# Substitutions in a minibinder against a Vibrio OmpR/PhoB-type domain-containing protein

Target: MECLKSLECFNCIRIKNIEYRFDLQLEKRKNKVIDQRSNRVWSETCLRMLCCLDQTPQGVVLSKNEIVDFVWDGEPISESSLLQLVYCTRRNLADKNIRIISIRGVGYALVEGENAIYVCAN

Starting binder: NELRRELKKTLRRYANTTDPKKRAFYLRVIQALLEQLRAARRGGKPVKHIFAWLGPSGDFQIGFYGGEISLDDEDEEEDEALEAAAEEALRQQ

Backbone model:
Amino acid sequence: MECLKSLECFNCIRIKNIEYRFDLQLEKRKNKVIDQRSNRVWSETCLRMLCCLDQTPQGVVLSKNEIVDFVWDGEPISESSLLQLVYCTRRNLADKNIRIISIRGVGYALVEGENAIYVCAN
Amino acid sequence: NELRRELKKTLRRYANTTDPKKRAFYLRVIQALLEQLRAARRGGKPVKHIFAWLGPSGDFQIGFYGGEISLDDEDEEEDEALEAAAEEALRQQ
């Protein structure tokens, strides 16, 4: 996974490709990035999370540490900050036919549609 | 128990669909779950998480994650029935 280090993700070529792939219409209004199709605000960290998930094949689980390293540039952050990011990103994708699936204790996967099977043997 | 439950559920899904992409996907999942059930019965180390996804183009992914777990209950008759049903489903292809 690679970040192109754009000053703002809104101007990154990868984010522009993601707009097309995930049916987003991002516009910048007064320092906010807004998806015109949902009127939801996309923070920098939410855009980074979507970017790293998009660089991973759909259905493949991306580890918690890989997400944290990509989104926060390897800075130490709390588990609660990651959970908040997941929640916000899910909310921002609520109107799309894609979902973030949690694999408890492991990581997250981006999938399209409803054809996922998850087994946690306890 | 969760492994047994999901194998039963996937066998039912396979029996109830005619979509060739879904049938191929369910057979691959059935095979993976059967292998895990057999490993657990032999006292092996089945994985804690199994995640499978069928993409819209018919491609699919199956991943295995986590460390050792144990089956809390051992029901030899149920396991034999599940193995037989899984083998029959695999044989139809």

The site on this Vibrio OmpR/PhoB-type domain-containing protein centred on a strand near the end of the target sequence. The first strand of the 93-residue binder ran antiparallel to it, with binder Lys48, Ile50, Ala52 and Leu54 making backbone hydrogen bonds to target Ala121, Val119, Ile117 and Asn115, respectively.

On one face of this shared sheet, binder His49, Phe51 and Trp53 covered a largely hydrophobic patch that included target Ile101, Ile103, Val111 and Tyr118. On the other, the binder's first two helices met target Ile117 and Val119. The binder's second strand reached the target loop from Gly59 to Val61.

All structures and binding outcomes here were predicted by computation rather than measured. Each trial began from the best design so far, called the working design.

## Trial 1: Arg12 to Ile, His49 to Leu, Trp53 to Arg

Changing arginine 12 to isoleucine, histidine 49 to leucine and tryptophan 53 to arginine yielded a looser predicted binder, with no reliable placement on the target. Arg12, in the first helix, had lacked any steady contact, but His49 had hydrogen-bonded to target Tyr118 and the Arg104 backbone, which a leucine side chain cannot do. Either strand substitution could have been costly.

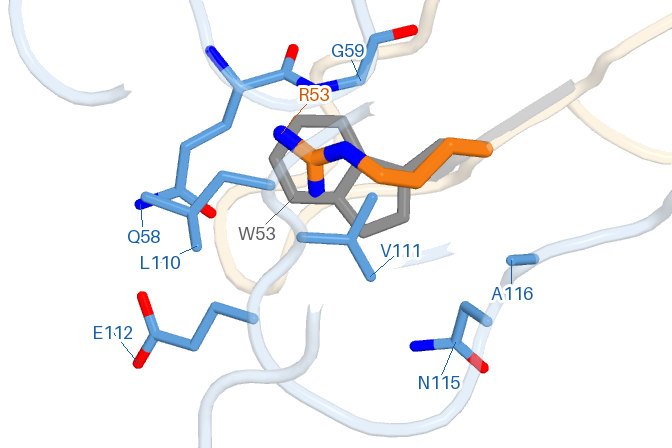
Tryptophan 53 to arginine, overlaid on the earlier pose, with the old side chain gray, the new one orange and target residues, including Gln58, Val111 and Glu112, blue. The close-ups each come from a single predicted structure, whose polar contacts are dashed; only those that persist from model to model count as bonds in the text.

## Trial 2: Trp53 to Arg

Introducing tryptophan 53 to arginine alone lowered the predicted affinity. The indole had rested against target Gln58, Gly59, Val111 and Glu112, donating a hydrogen bond to the Glu112 backbone. Arginine's position was uncertain, but a flexible, charged chain was probably a poor replacement for that broad ring.

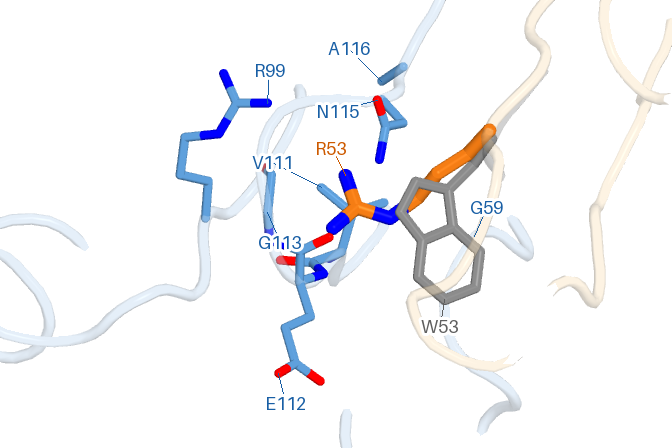
Tryptophan 53 to arginine, overlaid near target Gly59, Val111 and Glu112.

## Trial 3: Glu6 to Val, Ile50 to Trp, Trp53 to Ile

Once glutamate 6 to valine, isoleucine 50 to tryptophan and tryptophan 53 to isoleucine were introduced, the modelled interaction weakened. Glu6 had lain against target Ile117 and Val119, and Ile50 had paired with Val119. No dependable pose emerged. Loss of the indole at 53 was again a suspect, though the other substitutions may have contributed.

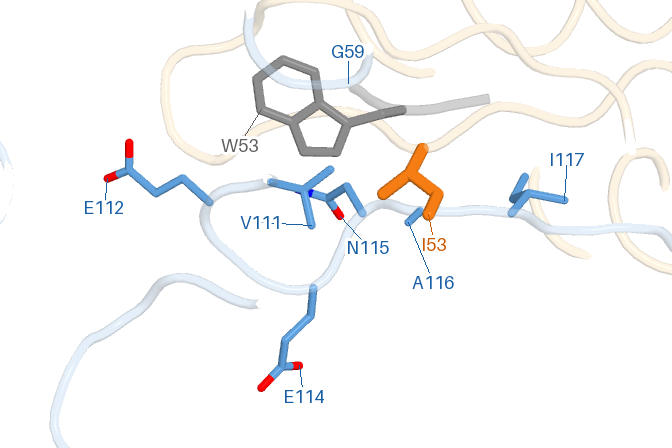
Tryptophan 53 to isoleucine, overlaid near target Gly59, Val111 and Glu112.

## Trial 4: Glu6 to Tyr, Ala52 to Arg

For the binder carrying glutamate 6 to tyrosine and alanine 52 to arginine, the predicted association was disfavored relative to the working design. Both positions had adjoined target Ile117, so larger side chains may have crowded it, although the new geometry was too uncertain to tell.

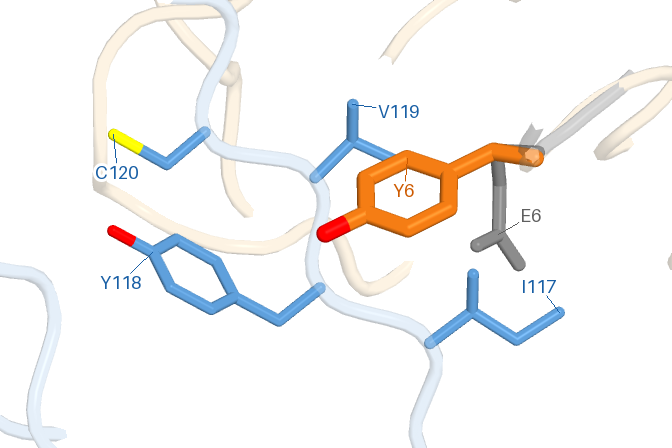
Glutamate 6 to tyrosine, overlaid near target Ile117 and Val119.

## Trial 5: Glu6 to Gly, Arg13 to Leu, Gln61 to Glu

Given glutamate 6 to glycine, arginine 13 to leucine and glutamine 61 to glutamate, the variant was expected to surpass the working design in binding, and all three were carried forward.

In the first helix, Gly6 gave up the glutamate's packing and only grazed target Val119, while Leu13 brushed target Ile117 as lightly as arginine had. On the second strand, Glu61 kept the contacts with target Gly59 and Val60. Binder Phe51 lost touch with target Ala109. These contacts did not explain the gain.

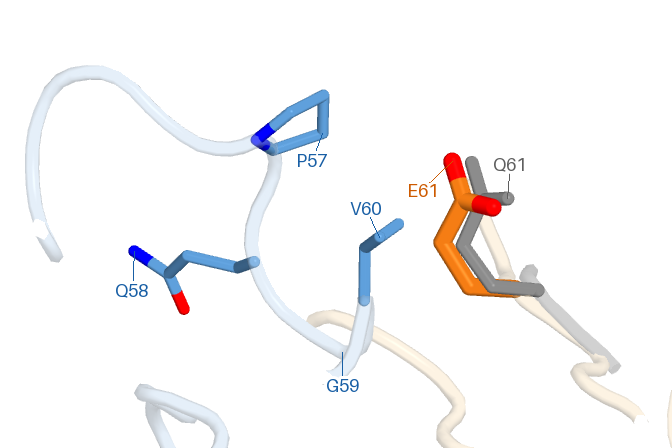
Glutamine 61 to glutamate, beside target Gly59 and Val60.

## Trial 6: Lys48 to Glu, Leu54 to Arg

Changing lysine 48 to glutamate and leucine 54 to arginine yielded a far looser predicted binder that could not be placed with confidence. These residues had held the ends of the paired strand, Lys48 against target Cys120 and Leu54 against target Asn115. Their backbone bonds required no particular side chain, so altered charge or packing seemed the likelier cause.

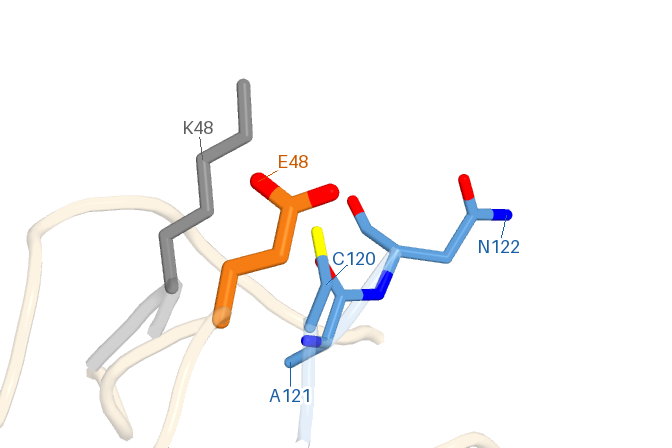
Lysine 48 to glutamate, overlaid near target Cys120, Ala121 and Asn122.

## Trial 7: His49 to Leu, Trp53 to Tyr

Introducing histidine 49 to leucine and tryptophan 53 to tyrosine sharply lowered the computed affinity and left the pose in doubt. Leucine could not reproduce the histidine's hydrogen bonds to target Arg104 and Tyr118. Tyrosine, though aromatic, may have been unable both to cover target Val111 and to bond to the Glu112 backbone.

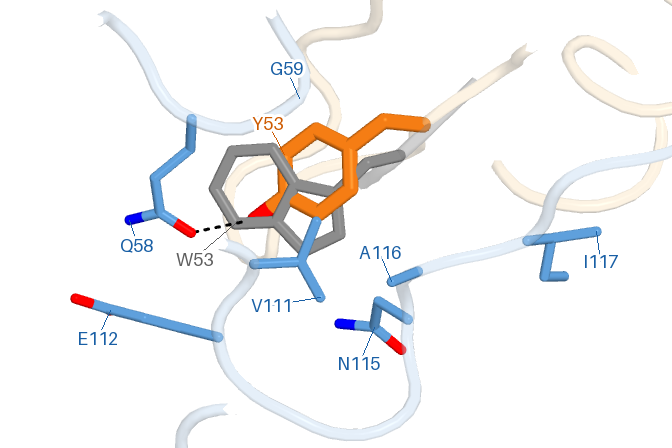
Tryptophan 53 to tyrosine, beside target Gln58, Val111 and Glu112.

## Trial 8: Leu13 to Ile, Lys22 to Val, Ala52 to Lys

With leucine 13 to isoleucine, lysine 22 to valine and alanine 52 to lysine in place, the modelled interaction weakened greatly, and no trustworthy arrangement remained. Leu13 and Lys22 had only skimmed target Ile117 and Asn115, respectively. Beta-branched replacements may have strained their helices, or the long, charged Lys52 may have fitted badly beside target Ile117.

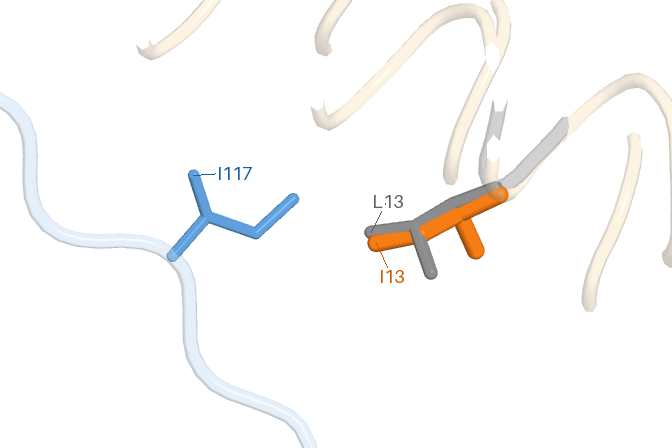
Leucine 13 to isoleucine, overlaid near target Ile117.

## Trial 9: Lys48 to Phe, Phe51 to Val, Tyr65 to Ile

For the binder carrying lysine 48 to phenylalanine, phenylalanine 51 to valine and tyrosine 65 to isoleucine, the predicted association was strongly disfavored. Lys48 had lain against target Cys120, Phe51 among target Ile101, Ile103, Val111 and Tyr118, and Tyr65 over target Val61 and Val106, hydrogen-bonding to the Val61 backbone. The new contacts were unresolved, but the smaller residues at 51 and 65 probably left hydrophobic surface uncovered.

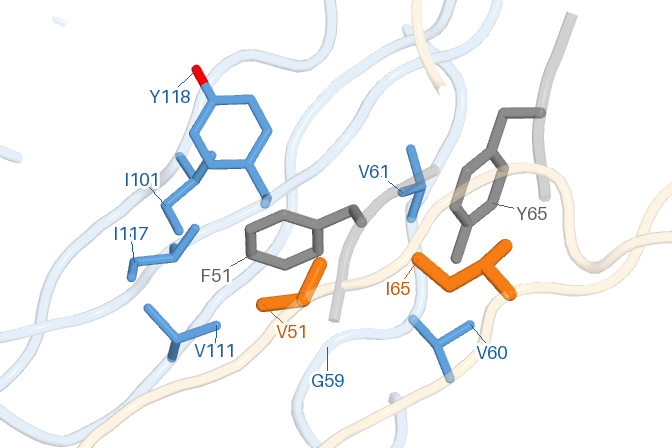
Phenylalanine 51 to valine and tyrosine 65 to isoleucine, beside target Val61, Ile101, Val111 and Tyr118.

## Trial 10: Glu2 to Ile, Leu13 to Phe

Given glutamate 2 to isoleucine and leucine 13 to phenylalanine, the variant was expected to bind far better than the working design, and it took that design's place. Glu2 had packed only against target Cys120, whereas Ile2 spread across Val119, Cys120 and Ala121. Phe13 settled onto target Ile117, which leucine had scarcely reached.

Binder Arg5 and Lys9 gained hydrogen bonds to the backbones of target Cys120 and Tyr118, respectively, and packing against target Asn115 passed from binder Leu54 to Phe25. Hydrophobic anchors about three turns apart plausibly seated the first helix along the target strand, though neither substitution was tested alone.

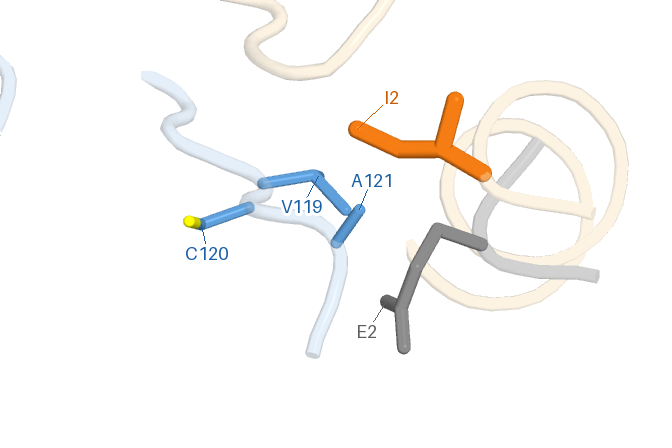
Glutamate 2 to isoleucine, with the old binder overlaid on the new pose beside target Val119, Cys120 and Ala121.

## Trial 11: Lys21 to Ala

Changing lysine 21 to alanine yielded a tighter predicted binder, and the substitution was kept. This second-helix position made only glancing contact with target Asn115 before and after, so the contacts offered no explanation. Alanine's preference for helices may have helped.

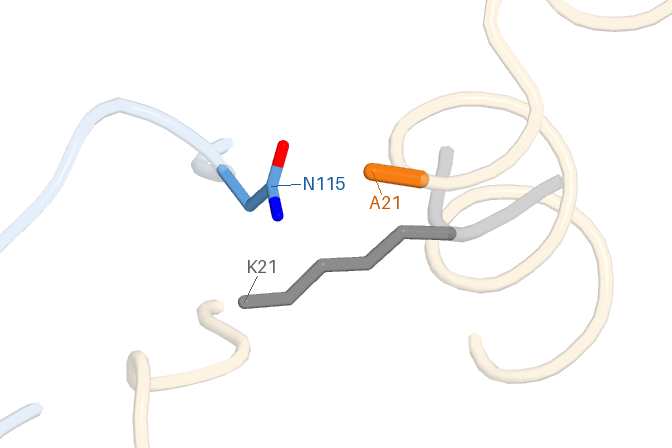
Lysine 21 to alanine, beside target Asn115.

## Trial 12: Phe25 to Tyr, Phe51 to Met

Introducing phenylalanine 25 to tyrosine and phenylalanine 51 to methionine greatly lowered the predicted affinity, leaving no credible pose. Phe25 had covered target Asn115, Ala116 and Ile117, where an added hydroxyl might have been hard to bury. Methionine at 51, like valine earlier, lacked the flat ring that seemed to suit the hydrophobic patch.

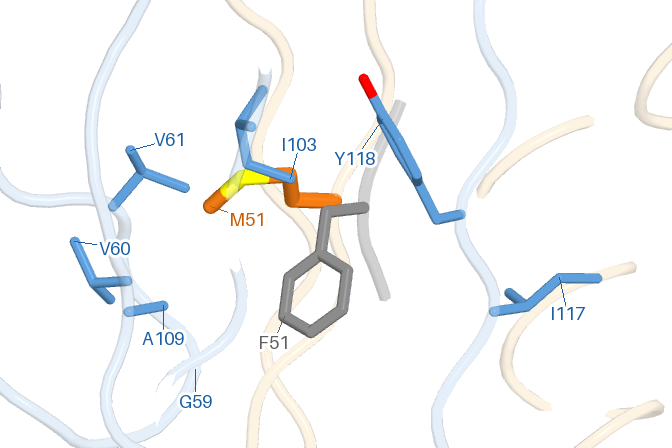
Phenylalanine 51 to methionine, overlaid near target Gly59, Ile103 and Tyr118.

## Trial 13: Ile2 to Glu, Thr10 to Tyr

Once isoleucine 2 to glutamate and threonine 10 to tyrosine were introduced, the computed interaction became much weaker and its geometry uncertain. The reversion put a charge where Ile2 had covered target Val119 through Ala121, and tyrosine added bulk where Thr10 had met target Ile117. Either could have unseated the first helix.

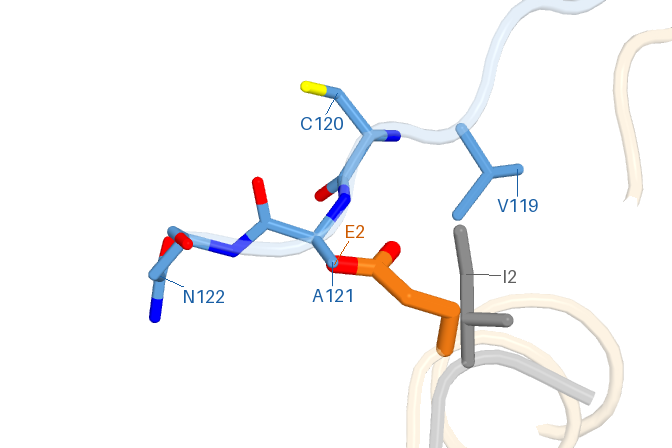
Isoleucine 2 to glutamate, overlaid near target Val119, Cys120 and Ala121.

## Trial 14: Ile50 to Glu, Pro56 to Met

For the binder carrying isoleucine 50 to glutamate and proline 56 to methionine, the modelled association was heavily disfavored, without a reliable structure. Ile50 had paired with target Val119, and Pro56 had leaned on target Glu112 from a loop. Glutamate suits strands less well than isoleucine, and methionine lacks proline's rigidity, so this segment may have lost its shape.

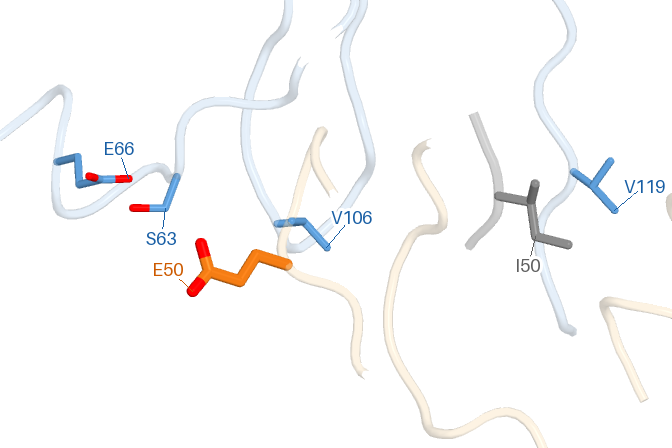
Isoleucine 50 to glutamate, overlaid near target Val106 and Val119.

## Trial 15: Ala52 to Ile

Given alanine 52 to isoleucine, the variant was expected to fall far short of the working design in binding. Ala52 had paired with target Ile117, around which binder Thr10, Phe13, Phe25 and Val29 also gathered. Isoleucine could not be located with certainty, but lack of room would fit both this result and the earlier variants containing arginine or lysine here.

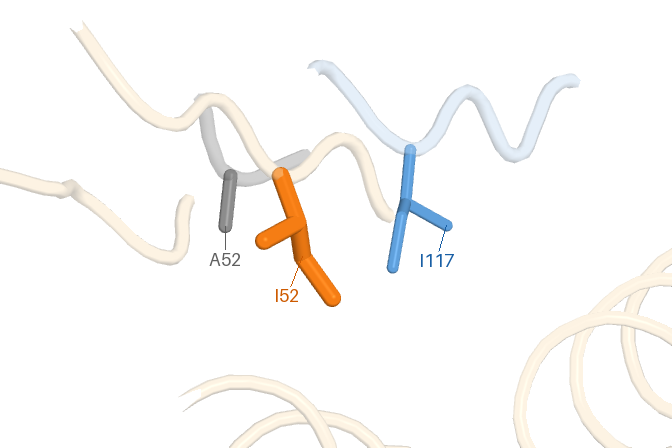
Alanine 52 to isoleucine, beside target Ile117.

## Trial 16: Lys22 to Leu

Changing lysine 22 to leucine yielded a much looser predicted binder. Leu22 made real contact with target Asn115, which lysine had only brushed, but binder Phe25 lost its hold on target Asn115, Ala116 and Ile117. The local gain apparently cost more valuable packing one helical turn away.

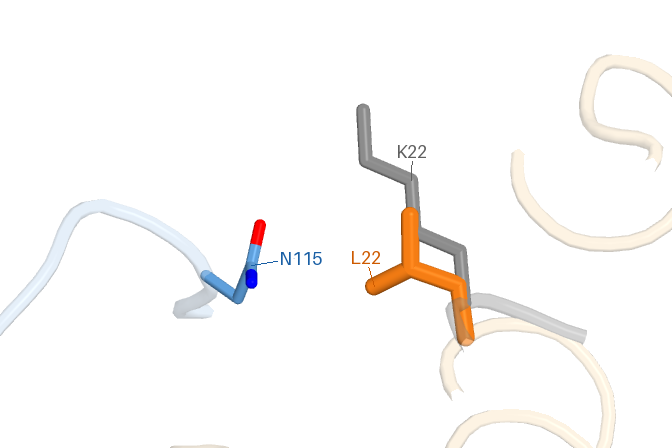
Lysine 22 to leucine, with the old binder overlaid on the new pose beside target Asn115.

## The resulting design and what the target favored

The best design came from trial 11. It carried Ile2, Gly6, Phe13, Ala21 and Glu61, had a confidently modelled interface, and was predicted to bind far better than the starting binder.

Final binder: NILRRGLKKTLRFYANTTDPAKRAFYLRVIQALLEQLRAARRGGKPVKHIFAWLGPSGDFEIGFYGGEISLDDEDEEEDEALEAAAEEALRQQ

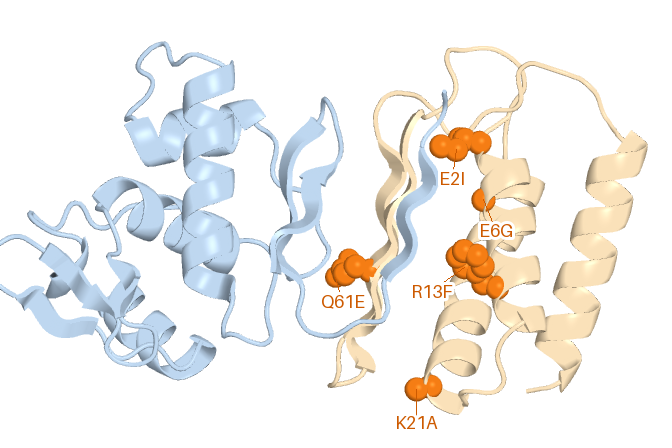
The final complex, with the target pale blue, the binder pale orange and side chains that differ from the start as orange spheres.

The predictions favored a binder strand, residues 48 to 54, paired with target Asn115 through Ala121. On one face it presented a hydrogen-bonding histidine at 49, a phenyl ring at 51 and an indole at 53, with binder Glu61 and Tyr65 covering the neighboring target loop. On the other face, the favored design had hydrophobic residues at binder positions 2, 13, 25 and 29 over target Ile117 and Val119, with binder Arg5 and Lys9 bonding to the target backbone.

Single substitutions argued for alanine over lysine at binder position 21, and against isoleucine at 52, arginine at 53 and leucine at 22. Combined substitutions warned, less specifically, against removing the interface rings or adding charged side chains along the paired strand. Overall, the predictions favored enclosing target Ile117 with side chains from the helices while keeping binder position 52 small and Phe25 undisturbed.